Client: What surface of the target does the binder cover?

Consultant: A mostly helical patch on a hemerythrin-like domain-containing protein from Pseudomonadota, mixing hydrophobic and charged side chains. Every structure and outcome here is computed, by comparing predicted interfaces, rather than measured.

Client: The target is: MSETIYDALRESHETQRSLCRRLLRTSARGDDRQRLFTELRIELAAHAAAEERYLYVPMLMHDGGLDASRHALHEHHEIDELVEKLQEGKPSDRGWMNTARALSHQVHHHLREEEKKFFQVSGKLLTDAQKTKLAGQYRRDIKRMRKKLAVA

The starting 70-residue minibinder is: MKVKLSEYDKKASLEENKDFIERLAAGYSPETGKKVLKRFNSLAKGAKESEAIELYHSALRVIRHFVEDQ

Here is the predicted structure of the unmutated complex.
């Protein structure tokens, strides 16, 4: 009964942290680096889209949610740019892992801000009923987005 | 005349970016897009130009969801 949007979001956050850590431990000579980057890319994009739809759009309807929402959206854009840079290069390139480390750093910074600050702001703005309903909507959407992005 | 998301120019001026996003919102999601854009316009009023550019990039991220789902 009581799963909130924040519980659902944290599940993806833990997946993202795990994928970042595992990616940074890969070597250039194995196939694991490309596979793990693909998994991370899909999770980041699917999570960001569903989170934007089912957390940040609701928050944007409140004056008290504007500042946190704009900050989070900017950080989603910064993460996207690092992902695009990694997609344009090859995992065997010398600078590729430096960009991957920058991506991991930015992801961890962003997730900490959400969990420590933005979710608390959101918790004051949304009703308990909204938090439960948004959890279900987020879960359906991130599942849909993971499938969509895996085929692309 | 409607504008398309693919026509967005990341390097355009602040006024061009604002105009593009307003036309995109009007064409694809008039009510929700207008509400979101009004929120970003409010934030941008007191911001430096570089901050305003960033704000309109963020507005695009939100509004694109309404366009992409059409």
């Amino acid at each position: 009964m009581s799963e909130t949007i924040y519980d659902a979001l944290r599940e993806s956050h833990e997946t993202q942290r795990s994928l970042c850590r595992r990616l940074l431990r890969t070597s250039a000579r194995g196939d694991d680096r490309q596979r793990l980057f693909t998994e991370l890319r899909i999770e980041l994009a699917a999570h960001a889209a569903a989170e934007e739809r089912y957390l940040y759009v609701p928050m944007l309807m409140h004056d008290g949610g504007l500042d946190a929402s704009r900050h989070a959206l900017h950080e989603h854009h910064e993460i996207d740019e690092l992902v695009e840079k990694l997609q344009e290069g090859k995992p065997s390139d010398r600078g590729w892992m430096n960009t991957a480390r920058a991506l991991s750093h930015q992801v961890h910074h962003h997730l900490r801000e959400e969990e420590k600050k933005f979710f608390q702001v959101s918790g004051k703005l949304l009703t308990d009923a909204q938090k439960t309903k948004l959890a279900g909507q987020y879960r359906r959407d991130i599942k849909r987005m993971r499938k969509k992005l895996a085929v692309a | 005349m409607k504008v398309k998301l693919s026509e967005y120019d990341k390097k355009a001026s602040l006024e061009e970016n604002k105009d593009f996003i307003e036309r995109l919102a009007a064409g694809y999601s008039p009510e929700t897009g207008k509400k979101v854009l009004k929120r970003f316009n409010s934030l941008a009023k007191g911001a430096k130009e570089s901050e305003a550019i960033e704000l309109y990039h963020s507005a695009l991220r939100v509004i694109r969801h309404f366009v992409e789902d059409q």

Binder Leu43 rests against target Leu66 and Arg70. Is swapping leucine 43 to phenylalanine expected to increase affinity?

Consultant: No, a large decrease is expected. The mutant has no reliable placement, perhaps because the ring is too bulky here.

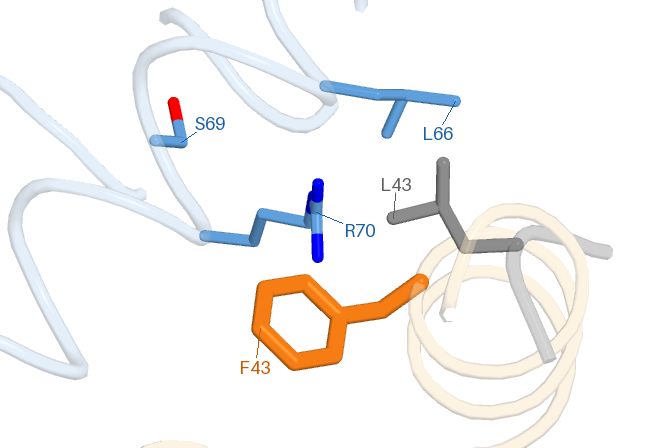
Leucine 43 to phenylalanine near target Leu66 and Arg70, with the old side chain gray, the new orange and target residues blue. Throughout, dashed lines are the polar contacts of just the one model drawn; a bond that most other predictions lack is treated as absent in the text.

Client: Could leucine 55 to isoleucine with arginine 61 to glutamate tighten the predicted hold? Leu55 touches target Arg70; Arg61 forms salt bridges with target Glu52 and Asp80.

Consultant: No, a much looser hold is predicted, with no clear docking. Glutamate may repel those acids, though either swap could be responsible.

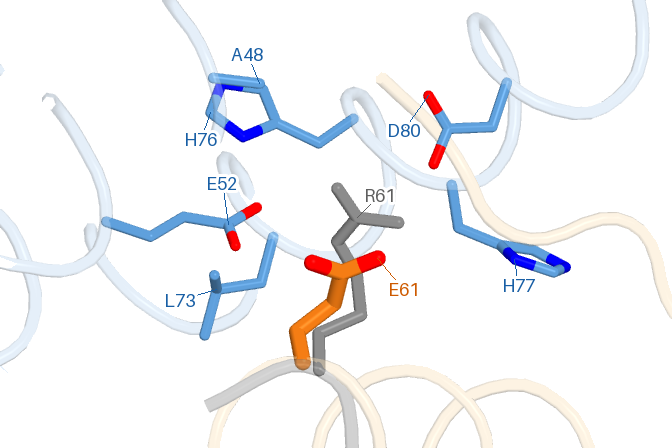
Arginine 61 to glutamate near target Glu52 and Asp80.

Client: Is serine 58 to glutamine with histidine 65 to arginine an upgrade? Ser58 touches target Leu73; His65 hydrogen-bonds to target Glu52.

Consultant: Yes, a predicted upgrade, making this the best design so far. Gln58 adds hydrogen bonds to target Arg70, and Arg65 forms a salt bridge with target Glu52. Longer reach and complementary charge may both help.

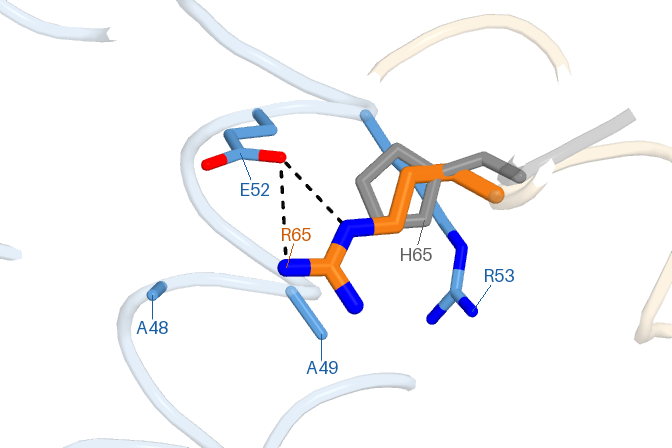
Histidine 65 to arginine near target Glu52 and Arg53.

Client: Does glutamate 54 to methionine with arginine 61 to glycine improve on that? Glu54 hydrogen-bonds to target His74; Arg61 still pairs with both target acids.

Consultant: No, it's a predicted downgrade. Met54 only grazes target Arg70, and Gly61 target Glu52. Binder Arg65 picks up target Asp80, apparently too little to replace the lost polar contacts.

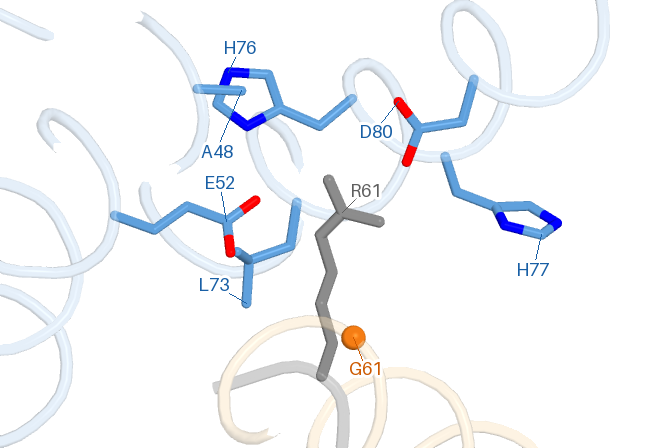
Arginine 61 to glycine near target Glu52, His76 and Asp80.

Client: How would you describe the impact of lysine 10 to isoleucine with glutamate 51 to glutamine? The originals form salt bridges with target Glu84 and Arg70, respectively.

Consultant: Strongly negative, by the prediction. Neither replacement keeps a steady contact, and binder Gln58 loses a hydrogen bond to target Arg70. One or both charge pairs probably matter.

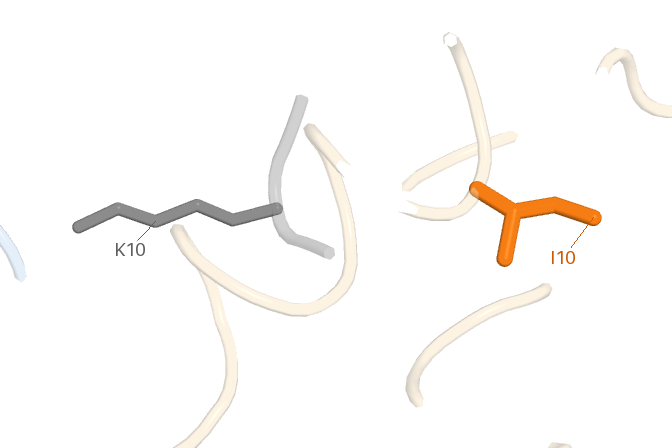
Lysine 10 to isoleucine, with no target residue close enough to draw.

Client: Is leucine 55 to phenylalanine with glutamate 68 to asparagine expected to raise affinity? Leu55 meets target Arg70; Glu68 just brushes target Lys148.

Consultant: No, a large drop is expected. The binder's placement becomes uncertain; crowding by the ring is one possible cause.

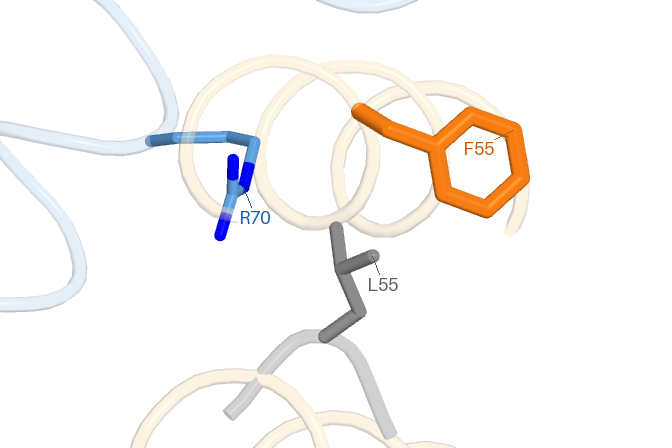
Leucine 55 to phenylalanine near target Arg70.

Client: Could arginine 61 to leucine with arginine 65 to tyrosine tighten the modelled hold? Both arginines pair with target Glu52, and Arg61 also with target Asp80.

Consultant: No, the modelled hold is far looser. No convincing complex emerges, plausibly because the acidic patch loses two positive partners.

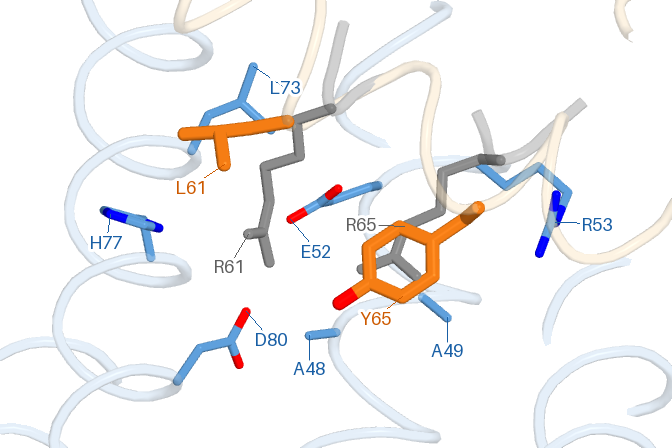
Arginine 61 to leucine and arginine 65 to tyrosine near target Glu52 and Asp80.

Client: Is arginine 39 to threonine with arginine 65 to phenylalanine an upgrade? Arg39 bonds to target Asp63 and the backbone of target Leu60 and His62; Arg65 pairs with target Glu52.

Consultant: No, a predicted downgrade. Thr39 touches target Leu66 and Phe65 lies against target Ala49, Glu52 and Arg53, but packing seemingly cannot replace the salt bridges and hydrogen bonds.

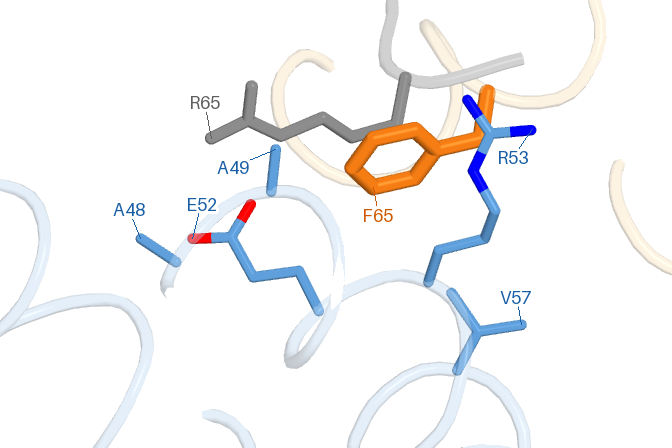
Arginine 65 to phenylalanine near target Ala49, Glu52 and Arg53.

Client: Does leucine 55 to aspartate with arginine 65 to tryptophan beat the best design so far? The originals contact target Arg70 and Glu52, respectively.

Consultant: No, it's a steep predicted downgrade, without a dependable arrangement. Lost hydrophobic packing, lost positive charge or tryptophan's bulk could each contribute.

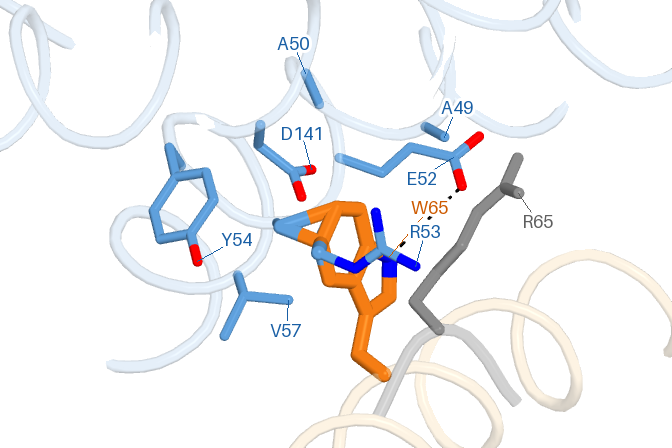
Arginine 65 to tryptophan near target Glu52, Arg53 and Val57.

Client: What impact does alanine 25 to isoleucine have? Ala25, in the first helix, has no stable target contact.

Consultant: Positive, the prediction suggests, so it carries forward. Ile25 has no stable target contact either, and binder Glu54 loses its hydrogen bond to target His74, so the contacts don't explain the gain.

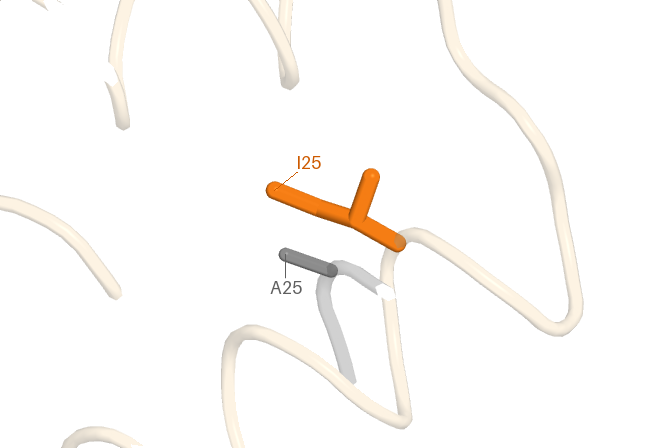
Alanine 25 to isoleucine, with no target residue close enough to draw.

Client: Is arginine 61 to asparagine with glutamate 68 to glutamine expected to increase affinity? Arg61 bridges target Glu52 and Asp80; Glu68 now pairs with target Arg53.

Consultant: No, a large decrease is expected. The mutant finds no settled position, perhaps because neutral amides cannot form those salt bridges.

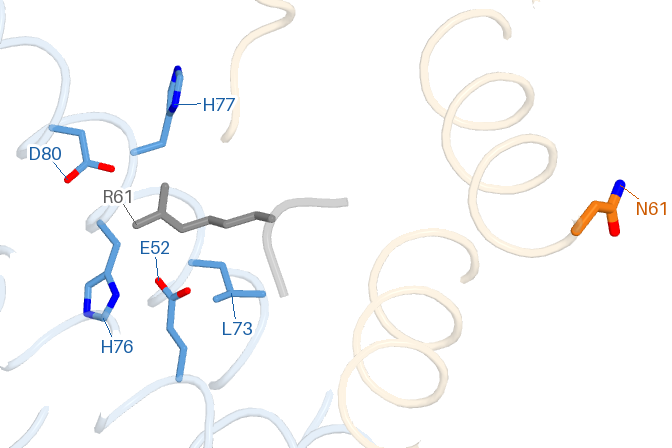
Arginine 61 to asparagine near target Glu52 and Asp80.

Client: Could leucine 60 to phenylalanine with glutamate 68 to proline tighten the predicted hold? Binder Leu60 lacks steady target contacts; Glu68, in the tail, pairs with target Arg53.

Consultant: Yes, a much tighter hold is predicted, and both swaps stay. Neither new residue steadily touches the target, but binder Lys35, Arg61 and Asp69 gain packing against target Met61, His77 and Lys148, respectively. Proline might stiffen the tail, or phenylalanine support the fold; their effects can't be separated.

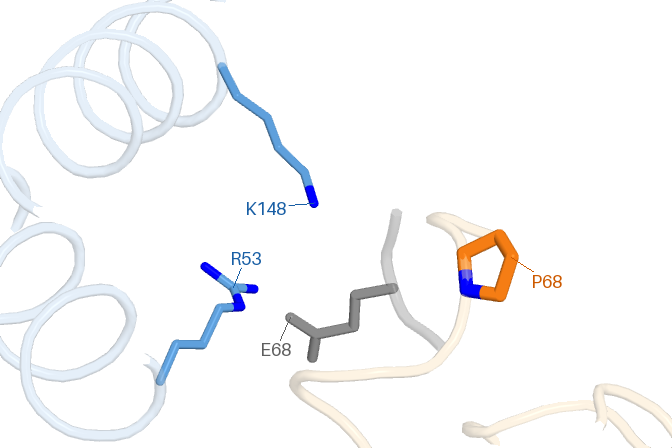
Glutamate 68 to proline near target Arg53 and Lys148.

Client: Is arginine 61 to serine with aspartate 69 to lysine an upgrade? Arg61 now rests on target His77; Asp69 pairs with target Arg144 and Lys148.

Consultant: No, a large predicted downgrade. Ser61 hardly reaches target Glu52, and Lys69 sits near target Lys148, where like charges probably repel.

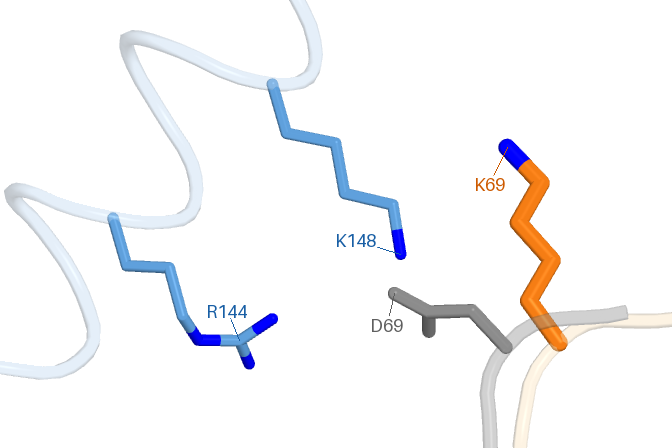
Aspartate 69 to lysine near target Arg144 and Lys148.

Client: Is arginine 39 to valine an upgrade over the best design so far? Arg39 engages the target's Leu60 backbone, Met61 and Asp63.

Consultant: No, it's a large predicted downgrade. Val39 only skims target Met61, and the binder shifts. This lone swap suggests that arginine's reach and polar bonds anchor the second helix.

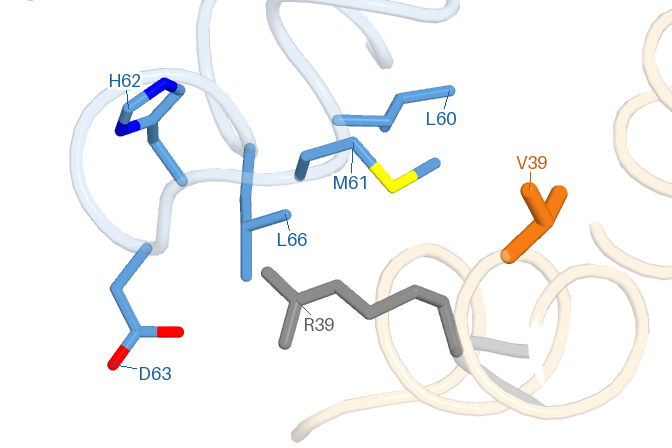
Arginine 39 to valine near target Leu60, Met61 and Asp63.

Client: How would you rate arginine 61 to glutamate with phenylalanine 66 to glycine? Arg61 touches target His77; Phe66 covers target Arg53 and Val57.

Consultant: Strongly negative in the prediction, with no trustworthy placement. Glycine removes packing and may weaken the helix, while glutamate may repel nearby target acids.

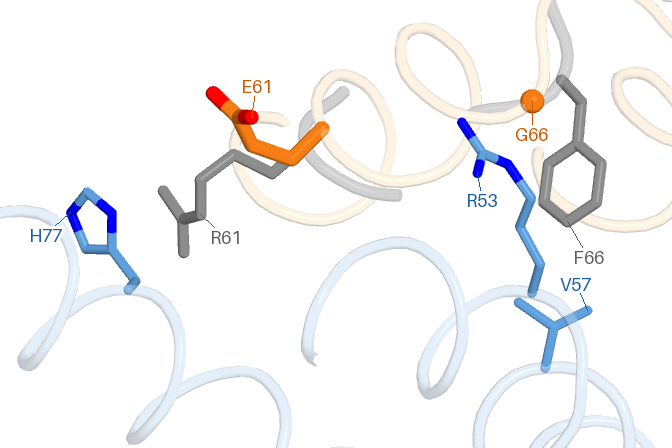
Arginine 61 to glutamate and phenylalanine 66 to glycine near target Arg53, Val57 and His77.

Client: Is valine 36 to threonine with aspartate 69 to asparagine expected to raise affinity? Val36 sits against target Val57 and Leu60; Asp69 bridges target Arg144 and Lys148.

Consultant: No, a decrease is expected. Thr36 makes only glancing contacts, and Asn69 has a backbone hydrogen bond with target Lys148 but no salt bridges. Both swaps roughly preserve shape, so hydrophobicity or charge probably matters.

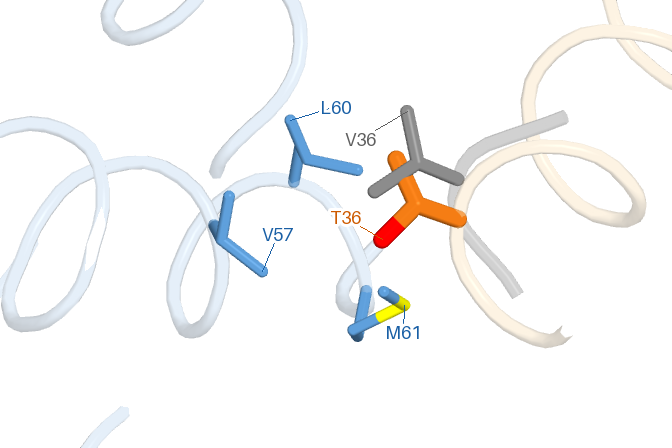
Valine 36 to threonine near target Val57, Leu60 and Met61.

Client: Could arginine 39 to histidine with arginine 65 to histidine tighten the computed hold? The arginines pair with target Asp63 and Glu52, respectively.

Consultant: No, the computed hold is far looser. Both histidines hydrogen-bond to the target, but neither forms a salt bridge, presumably because histidine is shorter and mostly neutral.

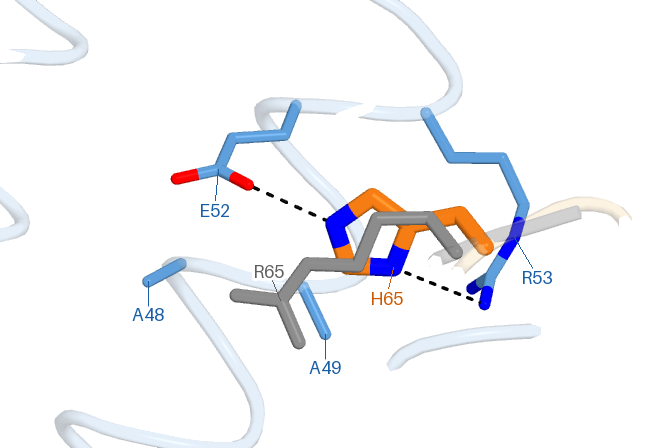
Arginine 65 to histidine near target Glu52 and Arg53.

Client: Is arginine 61 to lysine with aspartate 69 to asparagine an upgrade? Arg61 meets target His77; Asp69 pairs with target Arg144 and Lys148.

Consultant: No, a large predicted downgrade, with no well-defined complex. The earlier Asn69 mutant suffers less, hinting that lysine cannot stand in for arginine, though neither swap is isolated.

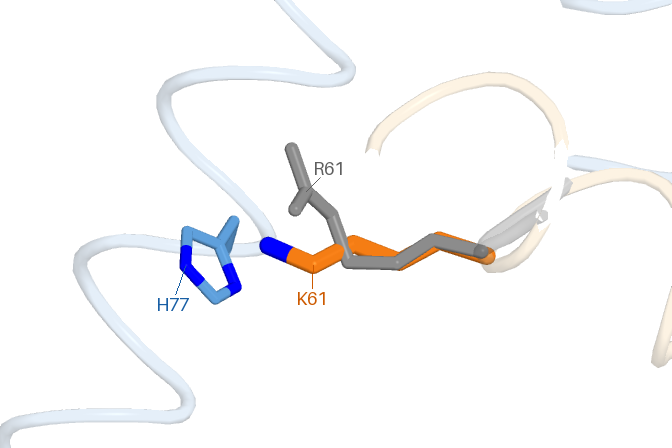
Arginine 61 to lysine near target His77.

Client: Which design comes out best overall?

Consultant: The one combining serine 58 to glutamine, histidine 65 to arginine, alanine 25 to isoleucine, leucine 60 to phenylalanine and glutamate 68 to proline. It is predicted to bind far better than the start, with a confidently modelled interface.

Its sequence is: MKVKLSEYDKKASLEENKDFIERLIAGYSPETGKKVLKRFNSLAKGAKESEAIELYHQAFRVIRRFVPDQ

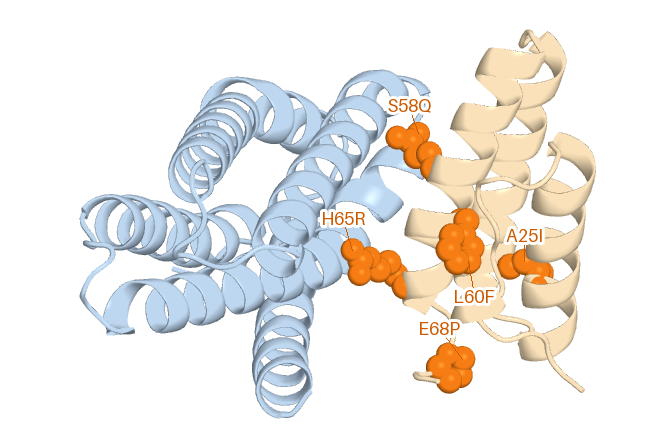
The final complex, with the target pale blue, the binder pale orange and side chains that differ from the start as orange spheres.

Client: So what does this target want from a binder?

Consultant: The predictions favor hydrophobic packing flanked by complementary charges. On the binder's second helix, Val36, Phe40 and Leu43 cover target Val57, Leu60 and Leu66, while Arg39 pairs with target Asp63. On the third, they favor Gln58 hydrogen-bonding to target Arg70, Arg61 beside target His77, Arg65 pairing with target Glu52, and hydrophobic Val62 and Phe66 against target Leu73 and Val57. In the tail, acidic Asp69 suits target Arg144 and Lys148. Binder Ile25 and the Phe60 and Pro68 pair seem to help indirectly.

The clearest things to avoid, from single swaps, are phenylalanine at binder position 43 and valine at 39. The predictions also disfavor every mutant replacing binder Leu55, Arg61, Arg65 or Asp69, though always alongside a second swap. Above all, they favor keeping long, positively charged arginines near this target's acids.